Researcher: The target is F420H(2)-dependent biliverdin reductase, with this sequence: MDAGEQHDADDEFVRFWQERRVCFLSTRRADGTPHLVPVGVTYDHATRNARVITSRDTAKARNVRRAAGAVVAVGQVDGRRWSTLEGVATVRDDAGAVRDAETRYAARYRQPRANPERVVIEIDVRRFLGTVRPSERRPGA

The starting nanobody, numbered sequentially along its chain, is: QLQLVESGGGLVQAGGSMRLSCAASRNVALYSMGWHRQAPGKQRELVAKIFAEDIYYADSVKGRFTISRDNTKNTVYLQMNSLKVEDTAVYYCAASEGEDDLDYWGQGTQVTVSS

Folding the sequences together gives this model.
Amino acid sequence: MDAGEQHDADDEFVRFWQERRVCFLSTRRADGTPHLVPVGVTYDHATRNARVITSRDTAKARNVRRAAGAVVAVGQVDGRRWSTLEGVATVRDDAGAVRDAETRYAARYRQPRANPERVVIEIDVRRFLGTVRPSERRPGA
Amino acid sequence: QLQLVESGGGLVQAGGSMRLSCAASRNVALYSMGWHRQAPGKQRELVAKIFAEDIYYADSVKGRFTISRDNTKNTVYLQMNSLKVEDTAVYYCAASEGEDDLDYWGQGTQVTVSS
């Protein structure tokens, strides 16, 4: 893939994660079974961080908090276009991280209601799947 | 584009029960659904919310009110038991794509609790 095709693929991927669309978050329950629920997602490709805002006592927040290095995925689909981000998640509750996540959420979706229980699930994205994905990097790139 | 229609309100004696319904014009399984109320002269407040398996109740109604949904009918319910005069309000159904977004509102239904 030449540089022009890599740029076009990256642009399409970034735009797909900017379009307003409900996504899903996969986490693992305490008994190992999957938990899959609708969420809003914001993704920053420059840092490879994805964010899900939620409340501190939700099932998804508890599932991430239960184990260090929780492996999660977020995904979205629109007809034949789909994209999944896989990574390792943590729950942040500091005011700076929450405020940053709310600002990013407002840009993709809308200003969320004030919620003193809000936390953010931050995902260090490590793998990309789908018909919409960024260009792959070669070793030494 | 999503329309919400509340029904089931009316007059009830204190200590009584009432069930509100909110019919959605299309599938709302991916939505956060909730009930808010506004008493005369007061701000609208969240009463109950359901999103997936997570349910929230305001402290003032916990133990007395139950929110539920029937996905086959695209309907959300609020069962209100042990009603008090202070529960008198207009009750609004709300739906959103985000947990705390309030994208869609019904027109409201009056609940009046008399002593």
């Amino acid at each position: 893939m030449d540089a022009g095709e890599q740029h076009d693929a990256d642009d399409e991927f970034v735009r797909f994660w900017q379009e307003r669309r409900v996504c899903f978050l996969s986490t693992r329950r305490a008994d190992g079974t999957p938990h899959l629920v609708p969420v809003g997602v914001t993704y920053d490709h420059a840092t490879r961080n994805a964010r899900v805002i939620t409340s501190r006592d939700t099932a998804k927040a508890r599932n991430v908090r239960r184990a260090a290095g929780a492996v999660v995925a977020v995904g979205q689909v629109d007809g034949r276009r789909w994209s999944t981000l896989e990574g390792v998640a943590t729950v942040r509750d500091d005011a700076g991280a929450v405020r940053d996540a709310e600002t990013r959420y407002a840009a993709r979706y809308r200003q969320p209601r004030a919620n003193p229980e809000r936390v953010v699930i931050e995902i260090d994205v490590r793998r990309f799947l789908g018909t919409v994905r960024p260009s792959e990097r070669r070793p030494g790139a | 584009q999503l329309q919400l229609v509340e029904s089931g309100g009316g007059l009830v004696q204190a200590g009584g029960s009432m069930r509100l319904s909110c019919a959605a014009s299309r599938n709302v399984a991916l939505y956060s659904m909730g009930w808010h109320r506004q008493a005369p002269g007061k701000q609208r407040e969240l009463v109950a919310k359901i999103f997936a398996e997570d349910i929230y109740y305001a402290d003032s109604v916990k133990g007395r009110f139950t929110i539920s949904r029937d996905n086959t009918k695209n309907t959300v319910y609020l069962q209100m038991n042990s009603l008090k005069v202070e529960d008198t309000a207009v009750y609004y159904c709300a739906a959103s794509e985000g947990e705390d977004d309030l994208d869609y509102w019904g027109q409201g239904t009056q609940v009046t609790v008399s002593s």

Modeller: All structures and effects on binding here come from a model's predictions, with nothing measured in an assay.

Researcher: The binder's Leu30, in CDR1, rests against the target's Pro38. What does L30F do?

Modeller: It ranks worse than the starting design, which remains the parent sequence. The variant has no reliable placement on the target, so I can only infer that a rigid ring fits beside Pro38 less easily than leucine.

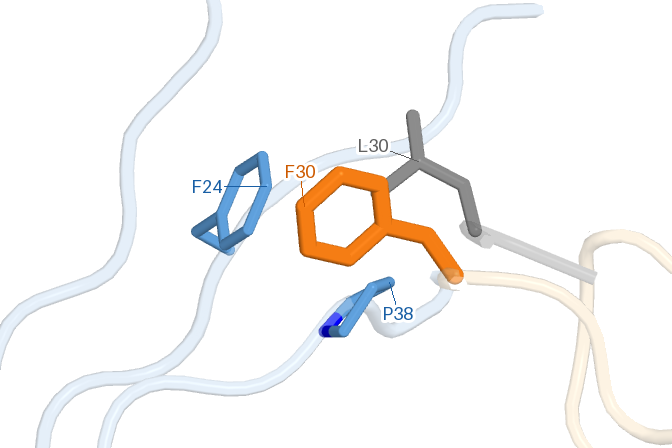
L30F near the target's Phe24 and Pro38, with the old side chain gray, the new one orange and target residues blue. Dashes in these pictures mark polar contacts in a single prediction; some don't hold up in repeat predictions, and the text doesn't count them.

Researcher: In CDR2, Lys49 sits near another positive charge, the target's Arg113. How does K49Y fare?

Modeller: Predicted affinity is lower, and the binding geometry is uncertain. Tyrosine removes the like-charge pairing, but its bulky ring may cost more than that relief is worth.

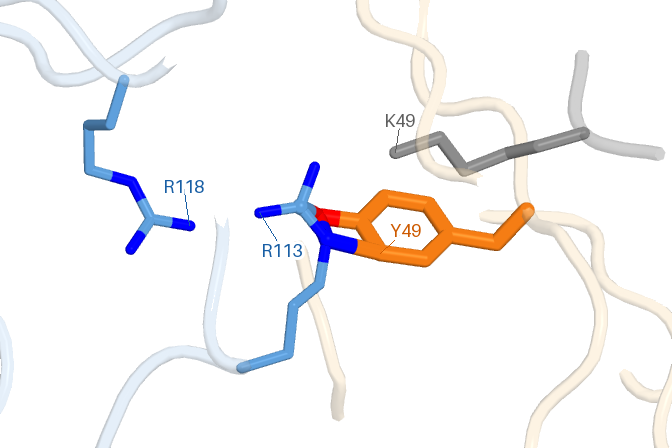
K49Y with the target's Arg113 and Arg118.

Researcher: Asp100, in CDR3, forms salt bridges with the target's Arg113 and Arg118. It also lies against Arg113 and Asn115, with a backbone-to-backbone hydrogen bond to the former and a hydrogen bond to the latter. What about D100R?

Modeller: The calculation disfavors it and gives no dependable complex. Reversing the charge probably turns attraction to those arginines into repulsion.

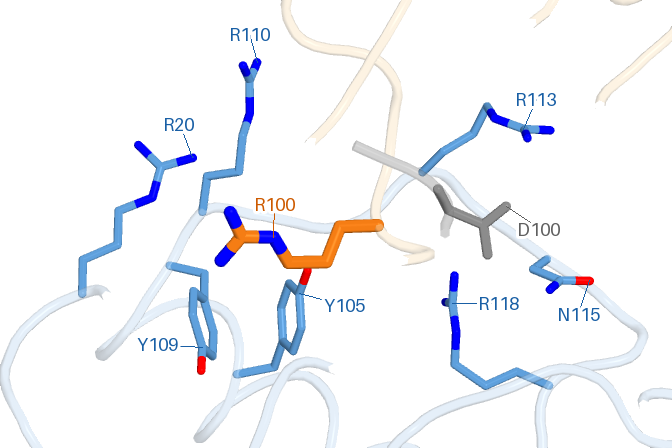
D100R laid onto the parent sequence's pose, with target residues including Arg113, Asn115 and Arg118.

Researcher: And D100Y, replacing that salt-bridging aspartate with a neutral ring?

Modeller: This edit is predicted to weaken binding. Its new contacts are unclear, but tyrosine cannot form salt bridges, and its hydroxyl is likely a poor substitute for a carboxylate.

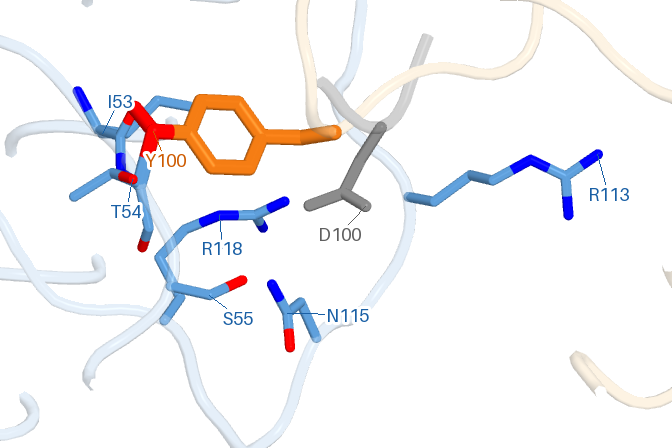
D100Y among target residues including Ile53, Arg113, Asn115 and Arg118.

Researcher: Asp54, in CDR2, touches the target's Thr58 and hydrogen-bonds to the backbone of Ala59. What happens with D54E?

Modeller: The variant ranks worse, without a well-defined binding mode. The charge is unchanged, which suggests that reach matters: an extra methylene could carry the carboxylate past its backbone partner.

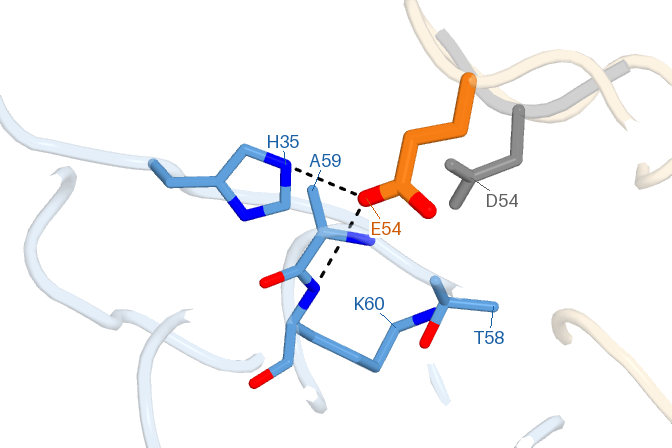
D54E beside the target's His35, Thr58, Ala59 and Lys60.

Researcher: Leu102, in CDR3, only grazes the target's Arg110. How does L102I compare?

Modeller: It is disfavored by the calculation, and its position on the target is unresolved. So faint an original contact doesn't explain this. Perhaps branching closer to the backbone disturbs the loop's shape.

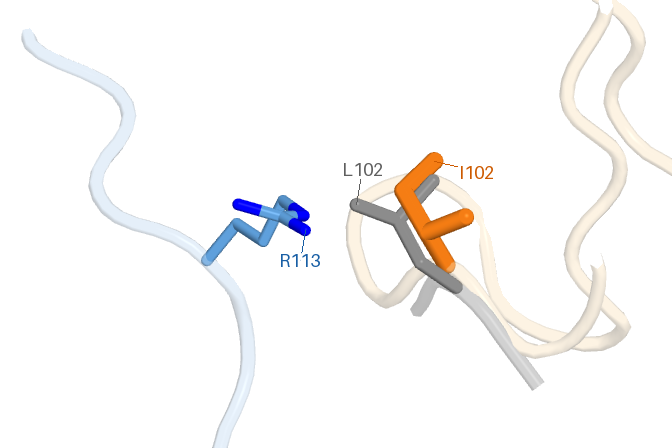
L102I with the target's Arg113.

Researcher: What if L102Y puts an aromatic ring at that lightly engaged position?

Modeller: Predicted affinity drops, and no trustworthy arrangement emerges. The contacts again offer little explanation, though the loop may accommodate leucine's shape better than a ring.

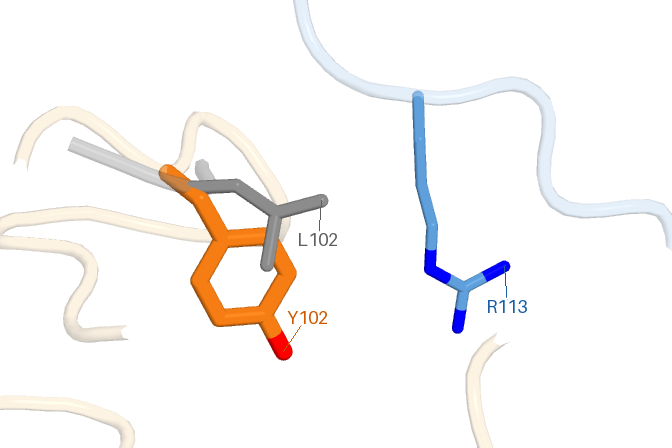
L102Y shown alongside the target's Arg113.

Researcher: Phe51, in CDR2, leans on the target's Pro38. What is the effect of F51H?

Modeller: Binding is predicted to weaken, with the docking left in doubt. Proline often packs well against an aromatic face, and the smaller, more polar histidine may offer it a poorer surface.

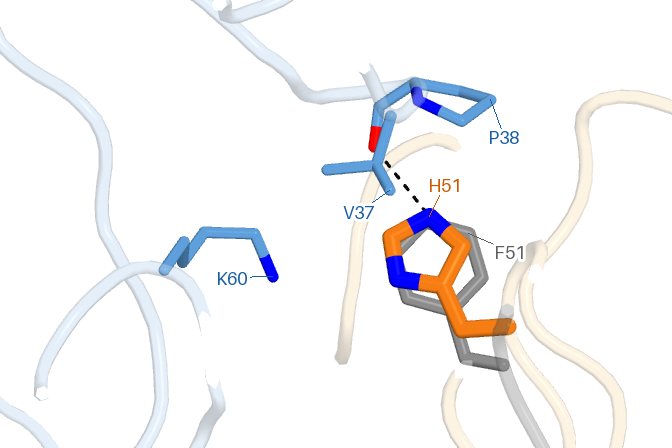
F51H near the target's Val37, Pro38 and Lys60.

Researcher: Back at the binder's Asp100, paired with the target's Arg113 and Arg118, what does D100W give?

Modeller: It ranks worse, so the starting design is still the parent sequence. No new contacts can be assigned with confidence. Tryptophan gives up the negative charge and adds considerable bulk, and either could be responsible.

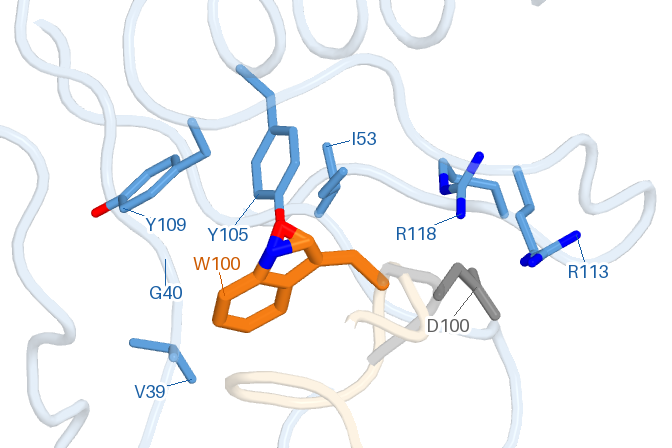
D100W among target residues including Ile53, Tyr105, Tyr109, Arg113 and Arg118.

Researcher: And D100E, which lengthens the side chain facing those arginines and Asn115?

Modeller: Predicted affinity is higher, and this variant becomes the parent sequence. Glu100 reaches the target's Ile53 while keeping the Arg118 salt bridge, the Asn115 hydrogen bond and the backbone pairing with Arg113. It gives up the Arg113 salt bridge and the packing against Arg113 and Asn115.

Elsewhere in the binder, Glu99 gains a hydrogen bond from its backbone to Arg113, and Leu30 loses contact with the target's Pro38. The longer acid plausibly fills the site better while still complementing its positive charge.

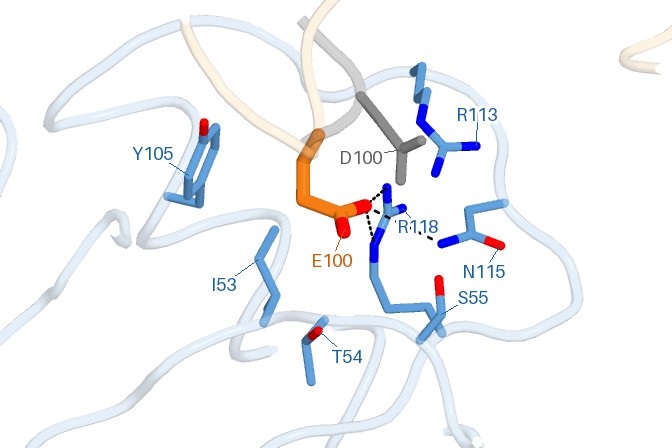
D100E with target residues including Ile53, Arg113, Asn115 and Arg118.

Researcher: With Glu100 carried forward, the binder's Asp54 still meets the target's Thr58 and the Ala59 backbone. How does D54N do?

Modeller: The calculation strongly disfavors it, and the complex is poorly defined. Asparagine is about the same size as aspartate but neutral, and generally accepts hydrogen bonds less strongly. Together with D54E, this suggests that the position needs both a short reach and a negative charge.

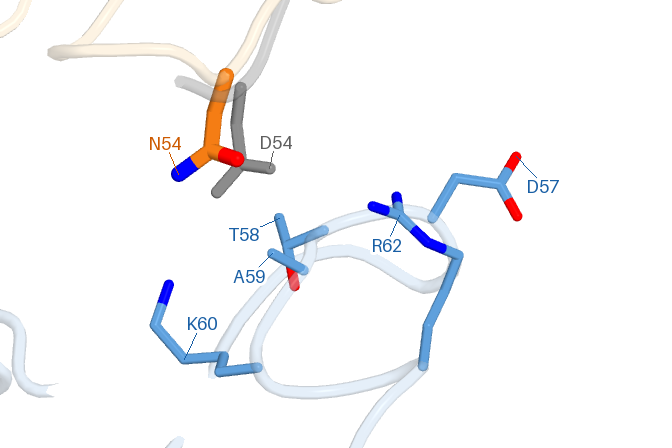
D54N overlaid on the parent sequence's pose, with the target's Asp57, Thr58, Ala59, Lys60 and Arg62.

Researcher: In this parent sequence, Leu102 lies against the target's Arg113. What about L102F?

Modeller: It ranks far worse, with no credible bound arrangement. The ring may crowd Arg113 or distort CDR3. Since isoleucine and tyrosine are also disfavored, leucine's particular shape seems to matter more than hydrophobicity alone.

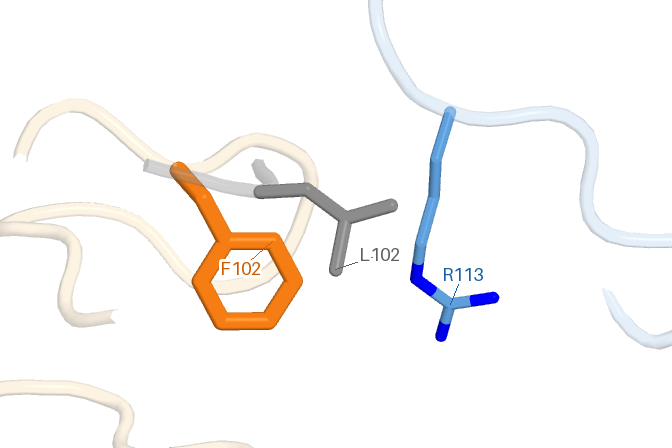
L102F next to the target's Arg113.

Researcher: The binder's Glu100 touches the target's Ile53, hydrogen-bonds with Asn115 and the Arg113 backbone, and forms a salt bridge with Arg118. What does E100Q change?

Modeller: Predicted affinity is lower, so Glu100 stays. Gln100 nestles against the target's Ile53, Tyr105 and Pro112, keeps the Arg113 backbone pairing, and hydrogen-bonds to Arg118 and the Ile53 backbone. The binder's Glu99 also gains a hydrogen bond to the backbone of the target's Ser55. However, the salt bridge and the Asn115 bond are gone, and the added contacts apparently cannot make up for losing the charge.

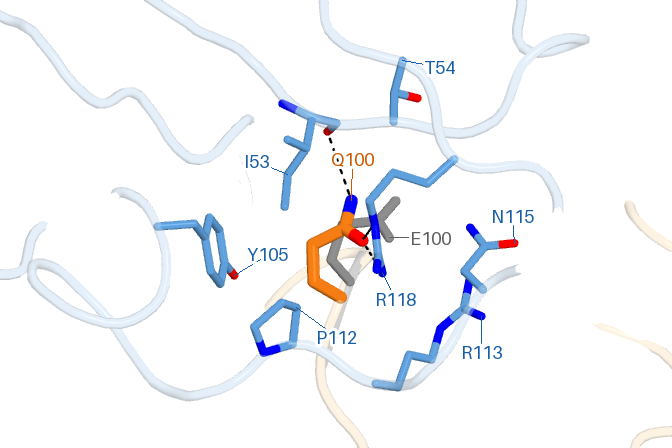
E100Q among target residues including Ile53, Tyr105, Pro112, Arg113 and Arg118.

Researcher: Next door in CDR3, Glu99 hydrogen-bonds to the target's Thr54, forms a salt bridge with Lys60 and bonds to Arg113 through its own backbone. How does E99T fare?

Modeller: It is predicted to weaken binding greatly, and where the variant sits is uncertain. Threonine is short and neutral, so it cannot keep the Lys60 salt bridge and may fall short of Thr54, which likely accounts for the loss.

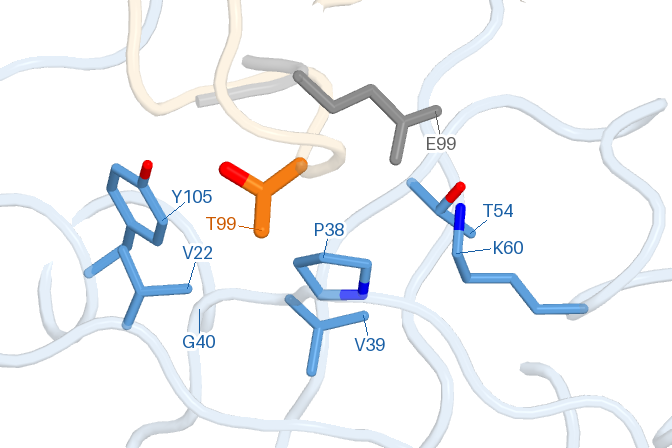
E99T with target residues including Val39, Thr54 and Lys60.

Researcher: Gly98, also in CDR3, makes no consistent contact with the target. What happens with G98L?

Modeller: The variant ranks far better and becomes the parent sequence. Leu98 settles against the target's Val22, Val39, Gly40 and Tyr109. It probably buries a largely hydrophobic patch that glycine, having no side chain, leaves uncovered. Replacing glycine may also make the loop less flexible, reducing the cost of ordering it on the target.

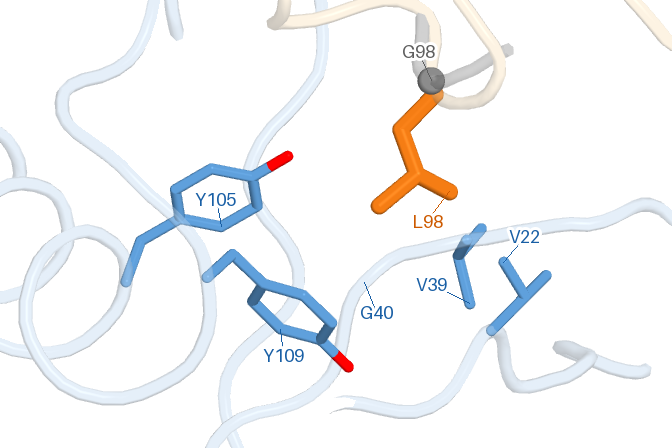
G98L with the target's Val22, Val39, Gly40, Tyr105 and Tyr109.

Researcher: Which design is best overall?

Modeller: The one carrying D100E and G98L, whose predicted affinity is far higher than the starting design's and whose interface is modelled with confidence. Its sequence is: QLQLVESGGGLVQAGGSMRLSCAASRNVALYSMGWHRQAPGKQRELVAKIFAEDIYYADSVKGRFTISRDNTKNTVYLQMNSLKVEDTAVYYCAASELEEDLDYWGQGTQVTVSS

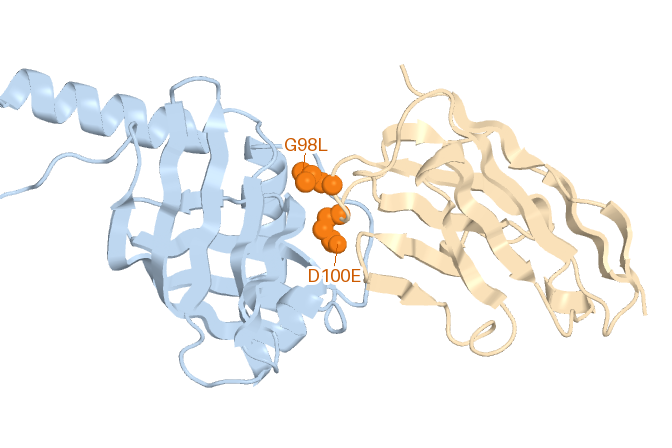
The whole final complex, with the target pale blue, the binder pale orange and the side chains from G98L and D100E as orange spheres.

Researcher: What does this target want from a binder?

Modeller: The predictions favor a CDR3 that combines a hydrophobic anchor with acidic side chains. Leucine at binder position 98 covers the target's patch around Val22, Val39 and Tyr109. Glutamate at 99 reaches the target's Thr54 and Lys60. At 100, glutamate is preferred to both aspartate and glutamine, and in the final complex it touches the target's Ile53 and Thr54 and forms salt bridges with both Arg113 and Arg118. Leucine remains the favored choice at 102, against Arg113.

In CDR2, they favor the short, charged Asp54 by the target's Ala59 backbone and the nonpolar ring of Phe51 on the target's Pro38. The binder's Glu53, Glu97, Asp101 and Asp103 also make contacts, including with the target's His35, Val22, Tyr105 and Arg110 respectively, though no variant tests them.

The predictions argue against removing the negative charge at binder positions 54, 99 or 100, lengthening Asp54, or putting histidine at 51 or isoleucine at 102. The aromatic replacements tried at 30, 49, 100 and 102 are all disfavored, even where one removes a like-charge pairing. Added size is favored where it appears to match the target's local chemistry: a longer acid beside the arginines, and an aliphatic side chain on the uncovered hydrophobic patch.